# Fitting an antibody to a MerR-type domain

How do you grip a surface where lysines and arginines lie beside a nonpolar patch? Charged groups are costly to pull out of water, while nonpolar ones favor burial, and a binder has to accommodate both. Our target is an HTH MerR-type domain-containing protein from Desulfobacterales, and our binder is an antibody Fv.

Here is the target: MNKQTYSIGDASKKTGVSLKKLRSWESRYIPEPERIVCGERSYRRYTQDQIYLIIKIKEYQDMGFLLPVAVKKANEDISRQEPKAE

And here is the starting design: VH: QVQLVESGGGLIQPGGSLRLSCAVSGFNIEDAGTTWVRQAPGKGLEWVSVIYFLENIYYADSVVGRFTISRDNSKNTLYLQMNSLRAEDTAVYYCASEKVNPDTDGPFKYWGQGTLVTVSS VL: DIQMTQSPSTLSASVGDRVTITCRASQSIEDDLAWYQQKPGKAPKLLIYDASKLQSGVPSRFSGSGSGTEFTLTISSLQPDDFATYYCQQDYDKPSLTFGQGTKVDIK

Predicted complex (target, then binder):
Amino acid sequence: MNKQTYSIGDASKKTGVSLKKLRSWESRYIPEPERIVCGERSYRRYTQDQIYLIIKIKEYQDMGFLLPVAVKKANEDISRQEPKAE
Amino acid sequence: QVQLVESGGGLIQPGGSLRLSCAVSGFNIEDAGTTWVRQAPGKGLEWVSVIYFLENIYYADSVVGRFTISRDNSKNTLYLQMNSLRAEDTAVYYCASEKVNPDTDGPFKYWGQGTLVTVSS
Amino acid sequence: DIQMTQSPSTLSASVGDRVTITCRASQSIEDDLAWYQQKPGKAPKLLIYDASKLQSGVPSRFSGSGSGTEFTLTISSLQPDDFATYYCQQDYDKPSLTFGQGTKVDIK
Repeated sequence: MNKQTYSIGDASKKTGVSLKKLRSWESRYIPEPERIVCGERSYRRYTQDQIYLIIKIKEYQDMGFLLPVAVKKANEDISRQEPKAE
Repeated sequence: QVQLVESGGGLIQPGGSLRLSCAVSGFNIEDAGTTWVRQAPGKGLEWVSVIYFLENIYYADSVVGRFTISRDNSKNTLYLQMNSLRAEDTAVYYCASEKVNPDTDGPFKYWGQGTLVTVSS
Repeated sequence: DIQMTQSPSTLSASVGDRVTITCRASQSIEDDLAWYQQKPGKAPKLLIYDASKLQSGVPSRFSGSGSGTEFTLTISSLQPDDFATYYCQQDYDKPSLTFGQGTKVDIK
């Protein structure tokens, strides 16, 4: 598998969104990341697509959009860029 | 002023069906997560189901396959369709919602008054 | 599943007492913990979120602390209005938002 995934710490650095906000947005405003289990602990793993979505959300928030609008706009941007053929 | 009002509770026999409603005013349910939490008589709080902003839906293991959460954004109303009801589903059912901005408020800021569902023969 | 265990199950205290309730998580939940107050026949009311942040409109005699697996709710000077049951709730492992079993505070 050549898809790279990122820890929540790396996701926070790459997106400029705090760890706390990433956890708060999870399931509510962004899809929950996959988790890997190591013993009794569970760790979040973010894909590059999830990182890109979070970056777009933050960009719209920085423009002054409220979170629900920022999320809608970010998802619209990603939908326009996705391949349509399966 | 935010207000949530549940209705549709009542007495039903095991195996029956019931639909609960939660009318919301003061914010648009389309923009926030809305949740059902229940409390059996004399017991603690139990999360039941949630529908989040992007319409991702989740259920507690105890109700999955029997209960269906939905919302009608034009009526600003949350629903819980409860099928195949059992005695252990007897509880007061609350609807609760998160604020529009999750960066500044906790997970269940607003609650309705609850509606009682009793499942017995 | 993250299990939340509260202690004590019940307590009795006098007006003016300092009351402390604890909540333990079965694994680290960082600071993603909320506290609720519930009076008989009423819906729960949010008091504290993110372990220590006071919800708007909640009296300052309520405070929360802790992180990781151990958390406390403190009422610095118990008032007659504080007779209630208190619940903790983790907001870490969504969507499975589990509650503690509750702590009943009786006023002597």

Every structure and every shift in binding is computed, with nothing measured. Antibody residues carry the label VH or VL and are numbered sequentially along each chain; unlabelled residues belong to the target. Each mutant is built on the best design so far, which we call the reference, and compared with it.

## The heavy-chain loops and their neighbors

We begin with VH E98Y and P102Y, plus VL D31S and K94H. In the reference, VH Glu98 forms a salt bridge with Arg28, and VH Pro102 rests on Tyr29 and Leu67. VL Asp31 pairs with Lys20 and Arg23, while VL Lys94 meets Arg28 and the Arg23 backbone.

Due to these replacements, the predicted interaction is severely undermined. No reliable bound arrangement emerges. Lost salt bridges are a plausible cause, but we cannot single one out.

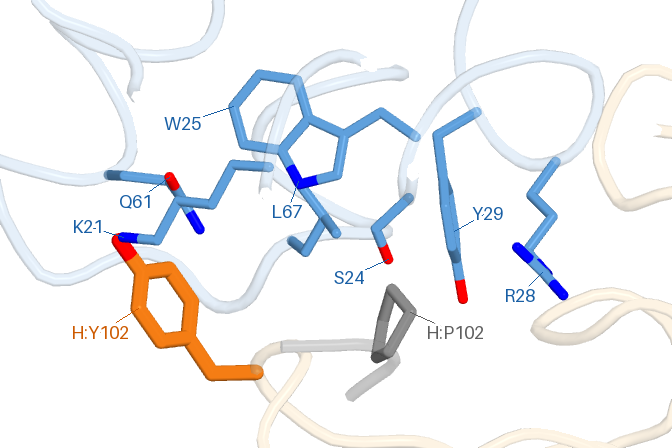
VH P102Y is laid onto the reference pose near Tyr29 and Leu67, with the old side chain gray, the new one orange and target residues blue. In every panel, a dashed line is a polar contact in that particular model; a bond that most other predictions lack is treated as absent in the text.

Now take VH D31W. The aspartate pairs with Lys72, touches Pro68 and makes a backbone hydrogen bond to Tyr29. Predicted affinity after this replacement is improved, and the mutant becomes the reference. The tryptophan keeps the backbone bond and lies against Pro68 and Lys72, so in this setting its broad ring seems to more than repay the lost salt bridge.

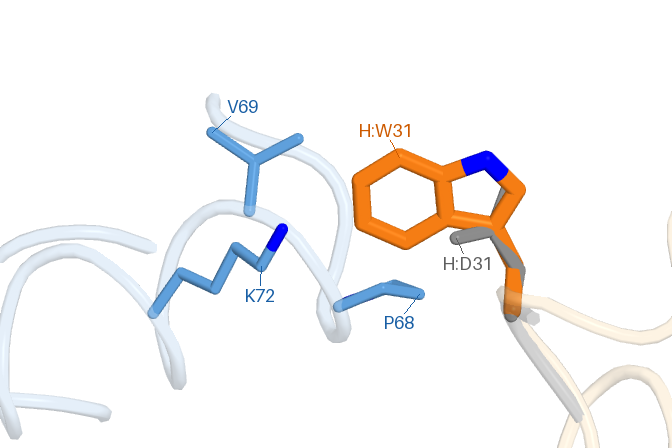
VH D31W is shown with Pro68, Val69 and Lys72.

VH T34M changes a threonine with no lasting target contact. Compared with the reference, it is predicted to reduce affinity. The methionine finds no partner either, and although VH Tyr58 now touches Ser27, the contacts do not explain the loss.

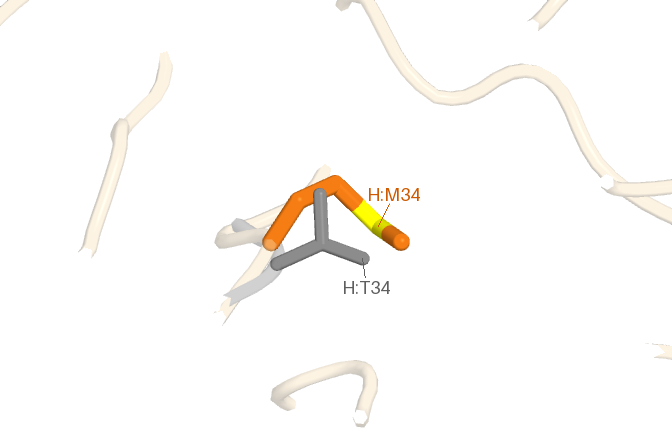
VH T34M is shown with no target residue close enough to draw.

Next come VH F53M, L54F, E98R and D103T. VH Phe53 sits against Tyr29, Pro68, Val71 and Lys72, a patch that VH Leu54 grazes. VH Glu98 pairs with Arg28, and VH Asp103 hydrogen-bonds to Trp25 and Gln61.

With these changes, the modelled interaction is badly undermined, leaving no trustworthy complex. An arginine facing Arg28 may be repelled, though the other replacements could matter as much.

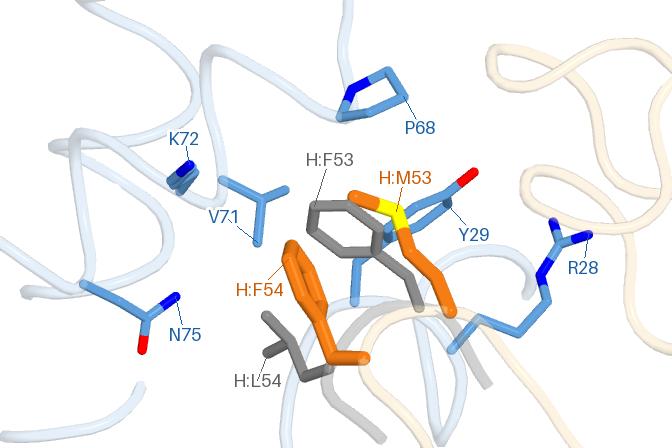
VH F53M and L54F are shown near Tyr29, Pro68, Val71 and Lys72.

## Around target Arg23 and Arg28

VL K94P removes a lysine that hydrogen-bonds to the Arg23 backbone and lies along Glu26 and the similarly charged Arg28. Computed affinity after the replacement is reduced. Proline still touches Glu26 and Arg28 and gains a backbone bond to Ser27. However, the Arg23 bond disappears and VL Asp93 comes near Glu26, which may trade one repulsion for another.

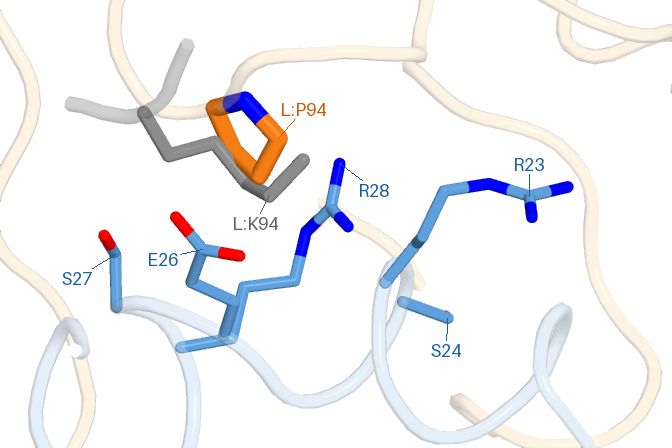
VL K94P is shown with Arg23, Glu26, Ser27 and Arg28.

Suppose VL K94P comes together with VH E30D, W31Y and P102R. VH Glu30 brushes Lys72, VH Trp31 covers Pro68 and Lys72, and VH Pro102 contacts Ser24, Tyr29 and Leu67.

This combination is predicted to reduce affinity sharply. The tyrosine retains only Pro68, VH Asp30 has no steady partner, and VL Pro94 merely skims Glu26. The new arginine lands near Lys20 and Arg28, so repulsion may compound the thinner packing.

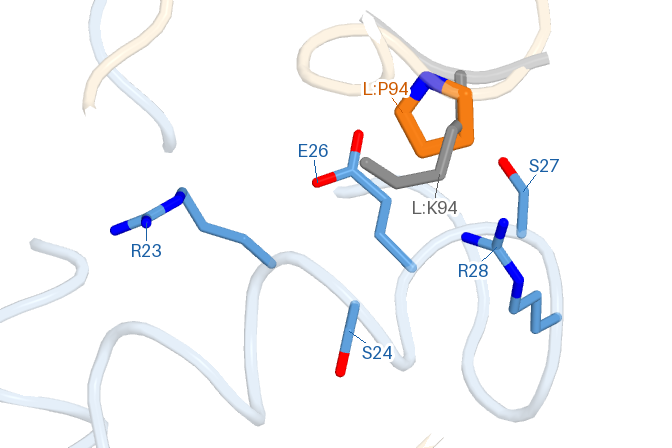
VL K94P in this combination is shown near Arg23, Glu26 and Arg28.

Consider VH Y52S, K99S and D103F with VL Y92V. VH Tyr52 leans on Ser27 and Arg28, VH Lys99 bonds to Ser24, and VH Asp103 bonds to Trp25 and Gln61. VL Tyr92 contacts Arg23 and Arg44.

Due to this set, the computed interaction is greatly weakened, and the antibody cannot be placed with confidence. Removing aromatic packing and polar bonds together probably costs too much.

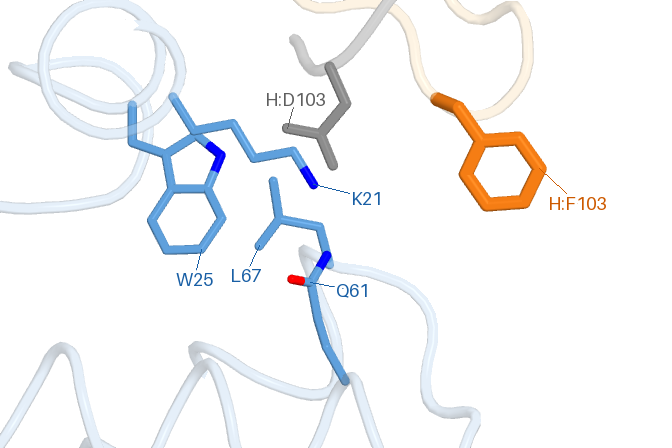
VH D103F is laid onto the reference pose beside Lys21, Trp25, Gln61 and Leu67.

The next mutant combines VH A32V, E55G and D105A with VL E30I. VH Ala32 grazes Tyr29, neither VH acid has a steady partner, and VL Glu30 rests against Arg23.

Expected affinity after these replacements is improved, and all are carried forward. VH Val32 still grazes Tyr29, VH Ala105 brushes Ser24 and Arg28, and VL Ile30 stays against Arg23. Elsewhere, VH Trp31 reaches Leu66, and VH Leu54 gains packing and a backbone bond with Arg28. Shedding acids that form no salt bridge may make burial cheaper, but the credit belongs to the group.

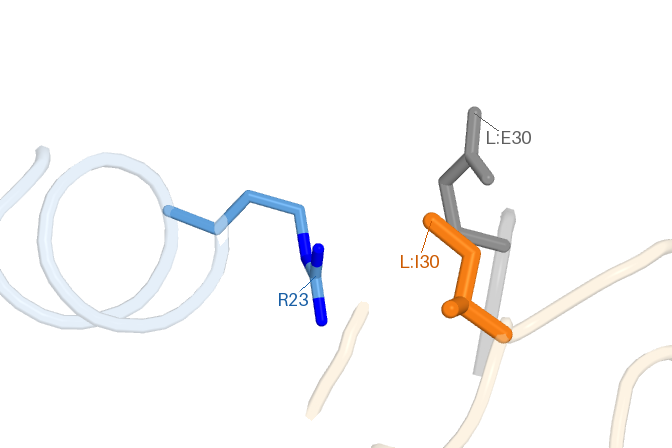
VL E30I is shown beside Arg23.

Now we have VH I29V and G106A with VL D91V and P95S. Of the old residues, only VL Asp91 steadily engages the target, through a salt bridge with Arg28.

Compared with the reference, this mutant is predicted to enhance affinity, and it takes over as the reference. That bridge is gone, but VH Ala106 sits against Arg28, and VH Thr104 gains backbone bonds to Ser24 and Arg28. Perhaps VH Glu98 supplies enough countercharge, leaving packing and hydrogen bonds more valuable than another acid.

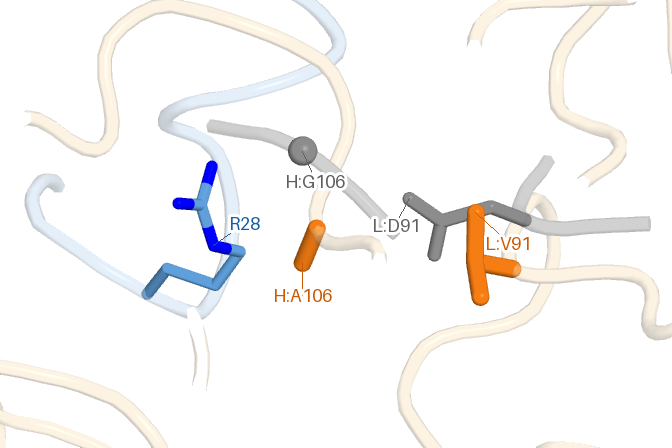
VH G106A and VL D91V are shown with Arg28.

## CDR-H3, CDR-H2 and the periphery

VH P102R, on its own, replaces a proline that now touches Tyr29 and makes a backbone bond to Arg28. The predicted interaction is essentially undisturbed, so we keep the reference. The arginine bonds to Gln61 and pairs with Asp62, while VH Asp103 loses its Gln61 bond. Gains and losses appear to cancel.

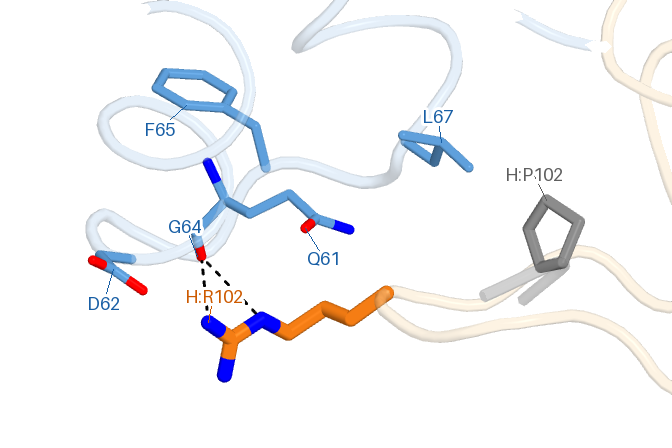
VH P102R is shown near Gln61 and Asp62, with the reference laid onto the mutant's pose.

What about VH Y52T, D103Q and A106T with VL D31H? VH Tyr52 and VH Ala106 touch Arg28, VH Asp103 engages Lys21 and Gln61, and VL Asp31 pairs with Lys20 and Arg23.

Modelled affinity after these replacements is greatly reduced, with no dependable geometry to inspect. Neutralizing acids that face positive charges is a likely contributor.

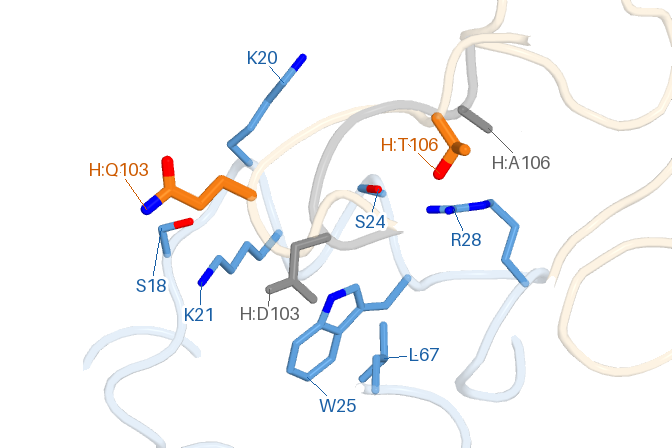
VH D103Q and A106T are laid onto the reference pose near Lys21, Ser24 and Arg28.

Another mutant carries VH Y52M, N56G and E98P with VL D31E. VH Tyr52 and VH Glu98 hold Arg28, VH Asn56 bonds to the Ser27 backbone, and VL Asp31 bridges Lys20 and Arg23.

It is predicted to reduce affinity steeply, and no convincing complex results. VL Glu31 preserves its charge, whereas the proline removes a partner of Arg28 and may distort the loop; their effects cannot be separated.

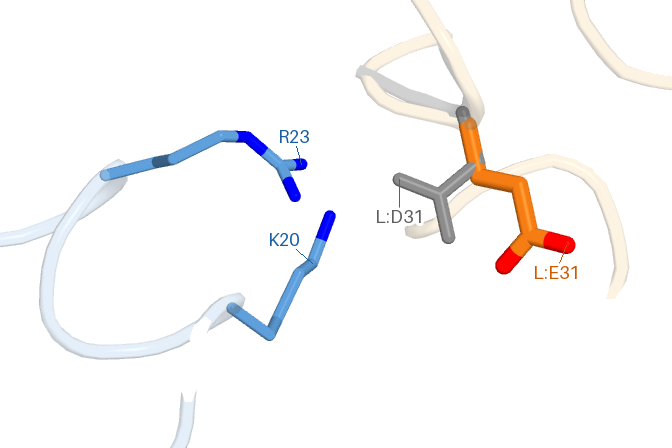
VL D31E is laid onto the reference pose beside Lys20 and Arg23.

VL Q55E adds an acid where glutamine makes no lasting contact. The computed interaction is about the same, and the reference stays. The glutamate finds no partner, suggesting that extra negative charge alone buys little.

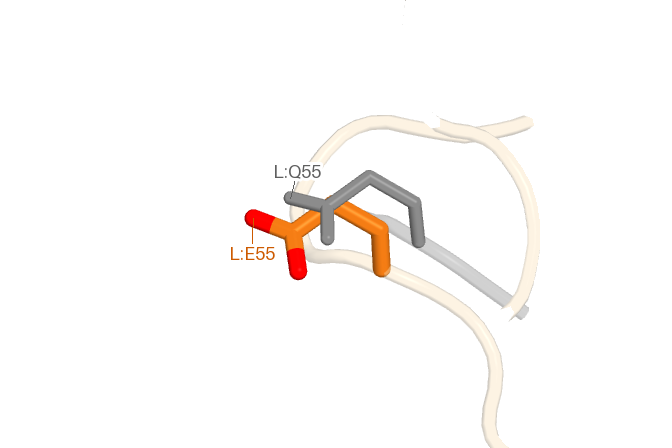
VL Q55E is shown with no target residue in drawing range.

Then come VH Y52S, L54N and P102L with VL I30K. The old VH residues all contact Arg28, with the leucine and proline also on Tyr29, while VL Ile30 touches Arg23.

Predicted affinity after this set is much lower, and the binding mode is unresolved. Smaller polar residues may strip packing from CDR-H2, and the lysine could repel Arg23.

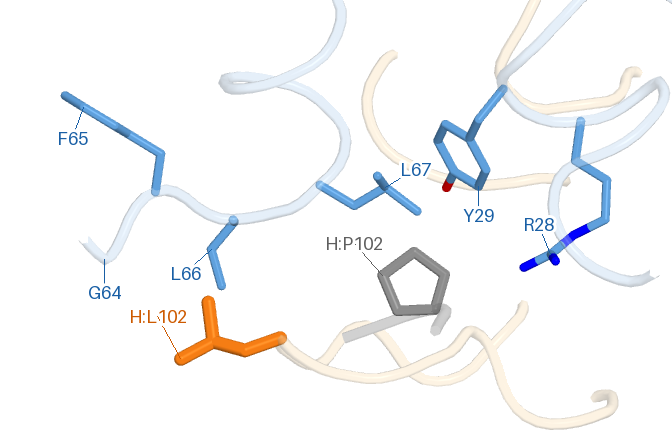
VH P102L is laid onto the reference pose near Arg28, Tyr29, Leu66 and Leu67.

VH I57T alters an isoleucine with no steady hold on the target. It is predicted to roughly preserve affinity, and is not carried forward. The threonine is equally unengaged. VH Asp103 again loses its Gln61 bond, which hints that this bond is dispensable.

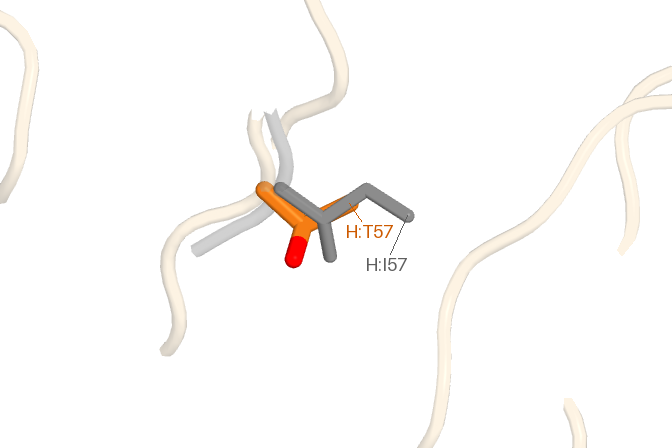
VH I57T is shown without any nearby target residue.

## CDR-L1 and CDR-H1

VL D31W replaces the aspartate that pairs with Lys20 and Arg23. Due to this replacement, the modelled interaction is undermined. The tryptophan only skims those residues, VL Asp32 loses its bridge to Lys20, and VL Lys53 ends up near that same positive charge. Bulk seems a poor substitute for an acid here.

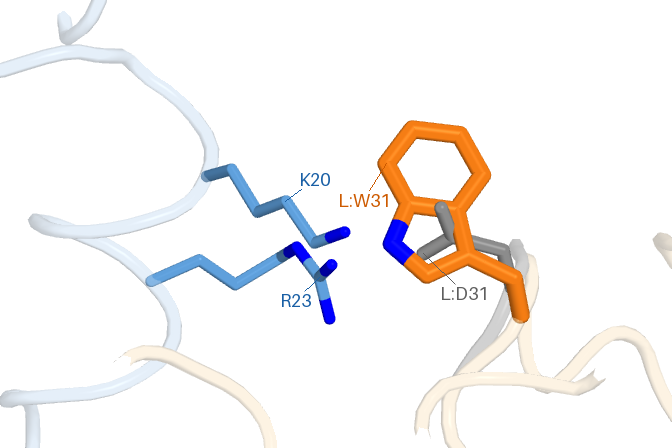
VL D31W is shown with Lys20 and Arg23.

Now combine the reversions VH W31D and A106G with VH P102R and K109A. VH Trp31 covers Leu66, Pro68 and Val69, and VH Ala106 touches Arg28. VH Pro102 meets Arg28 and Tyr29, while VH Lys109 has no steady partner.

Expected affinity after these replacements is about unchanged, and the reference stands. The aspartate regains its Lys72 bridge, the glycine brushes Arg28, and the arginine grazes Leu67. The restored bridge may offset lost packing, so tryptophan appears optional in this combination.

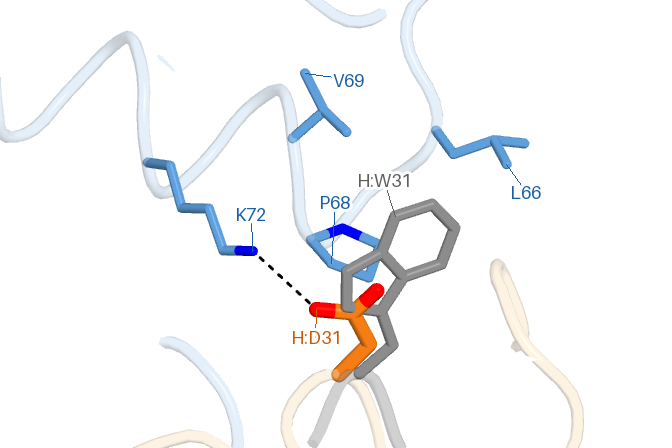
VH W31D is shown with Leu66, Pro68, Val69 and Lys72.

Take VH Y52R, Y58D and P102L with VL D32Y. VH Tyr52 rests on Arg28, VH Tyr58 skims Ser27 and Glu32, and VH Pro102 meets Arg28 and Tyr29. VL Asp32 pairs with Lys20 and Arg23.

Compared with the reference, this mutant is predicted to reduce affinity drastically, with no credible docking. Positive charge beside Arg28 and the loss of a paired acid are both reasonable suspects.

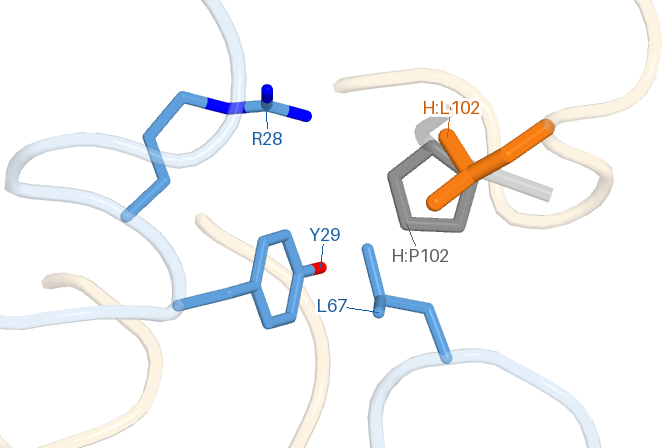
VH P102L is laid onto the reference pose beside Arg28, Tyr29 and Leu67.

## The whole interface

The best design carries VH I29V, D31W, A32V, E55G, D105A and G106A, with VL E30I, D91V and P95S. Its interface is confidently modelled, and it is predicted to bind far better than the start.

Here is its sequence: VH: QVQLVESGGGLIQPGGSLRLSCAVSGFNVEWVGTTWVRQAPGKGLEWVSVIYFLGNIYYADSVVGRFTISRDNSKNTLYLQMNSLRAEDTAVYYCASEKVNPDTAAPFKYWGQGTLVTVSS VL: DIQMTQSPSTLSASVGDRVTITCRASQSIIDDLAWYQQKPGKAPKLLIYDASKLQSGVPSRFSGSGSGTEFTLTISSLQPDDFATYYCQQVYDKSSLTFGQGTKVDIK

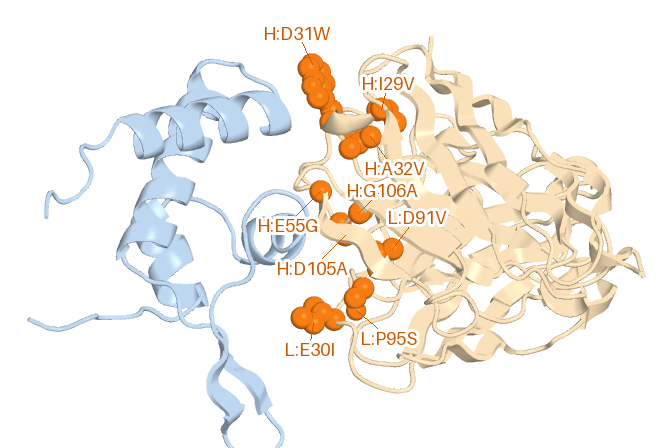
The final complex shows the target in pale blue, the antibody in pale orange and side chains that differ from the start as orange spheres.

So what does this target want? At Lys20 and Arg23, the predictions favor acids: VL Asp31 and VL Asp32, supported at Lys20 by VL Asp50. Around Arg28 they favor a mixture, with charge from VH Glu98, packing from VH Tyr52, VH Leu54 and VH Ala106, and backbone bonds from CDR-H3. VH Asp103 answers Lys21, and VL Lys94 holds the Arg23 backbone. The nonpolar patch around Pro68 suits the rings of VH Phe53 and VH Trp31, although aspartate can serve at the latter position in one combination.

The predictions argue against VL D31W, VL K94P and VH T34M, each tested alone. They also disfavor every mutant that replaces VH Tyr52, VH Glu98 or VH Asp103, though those changes always come with others. Overall, they favor acids where a target charge needs a partner, and nonpolar packing around them.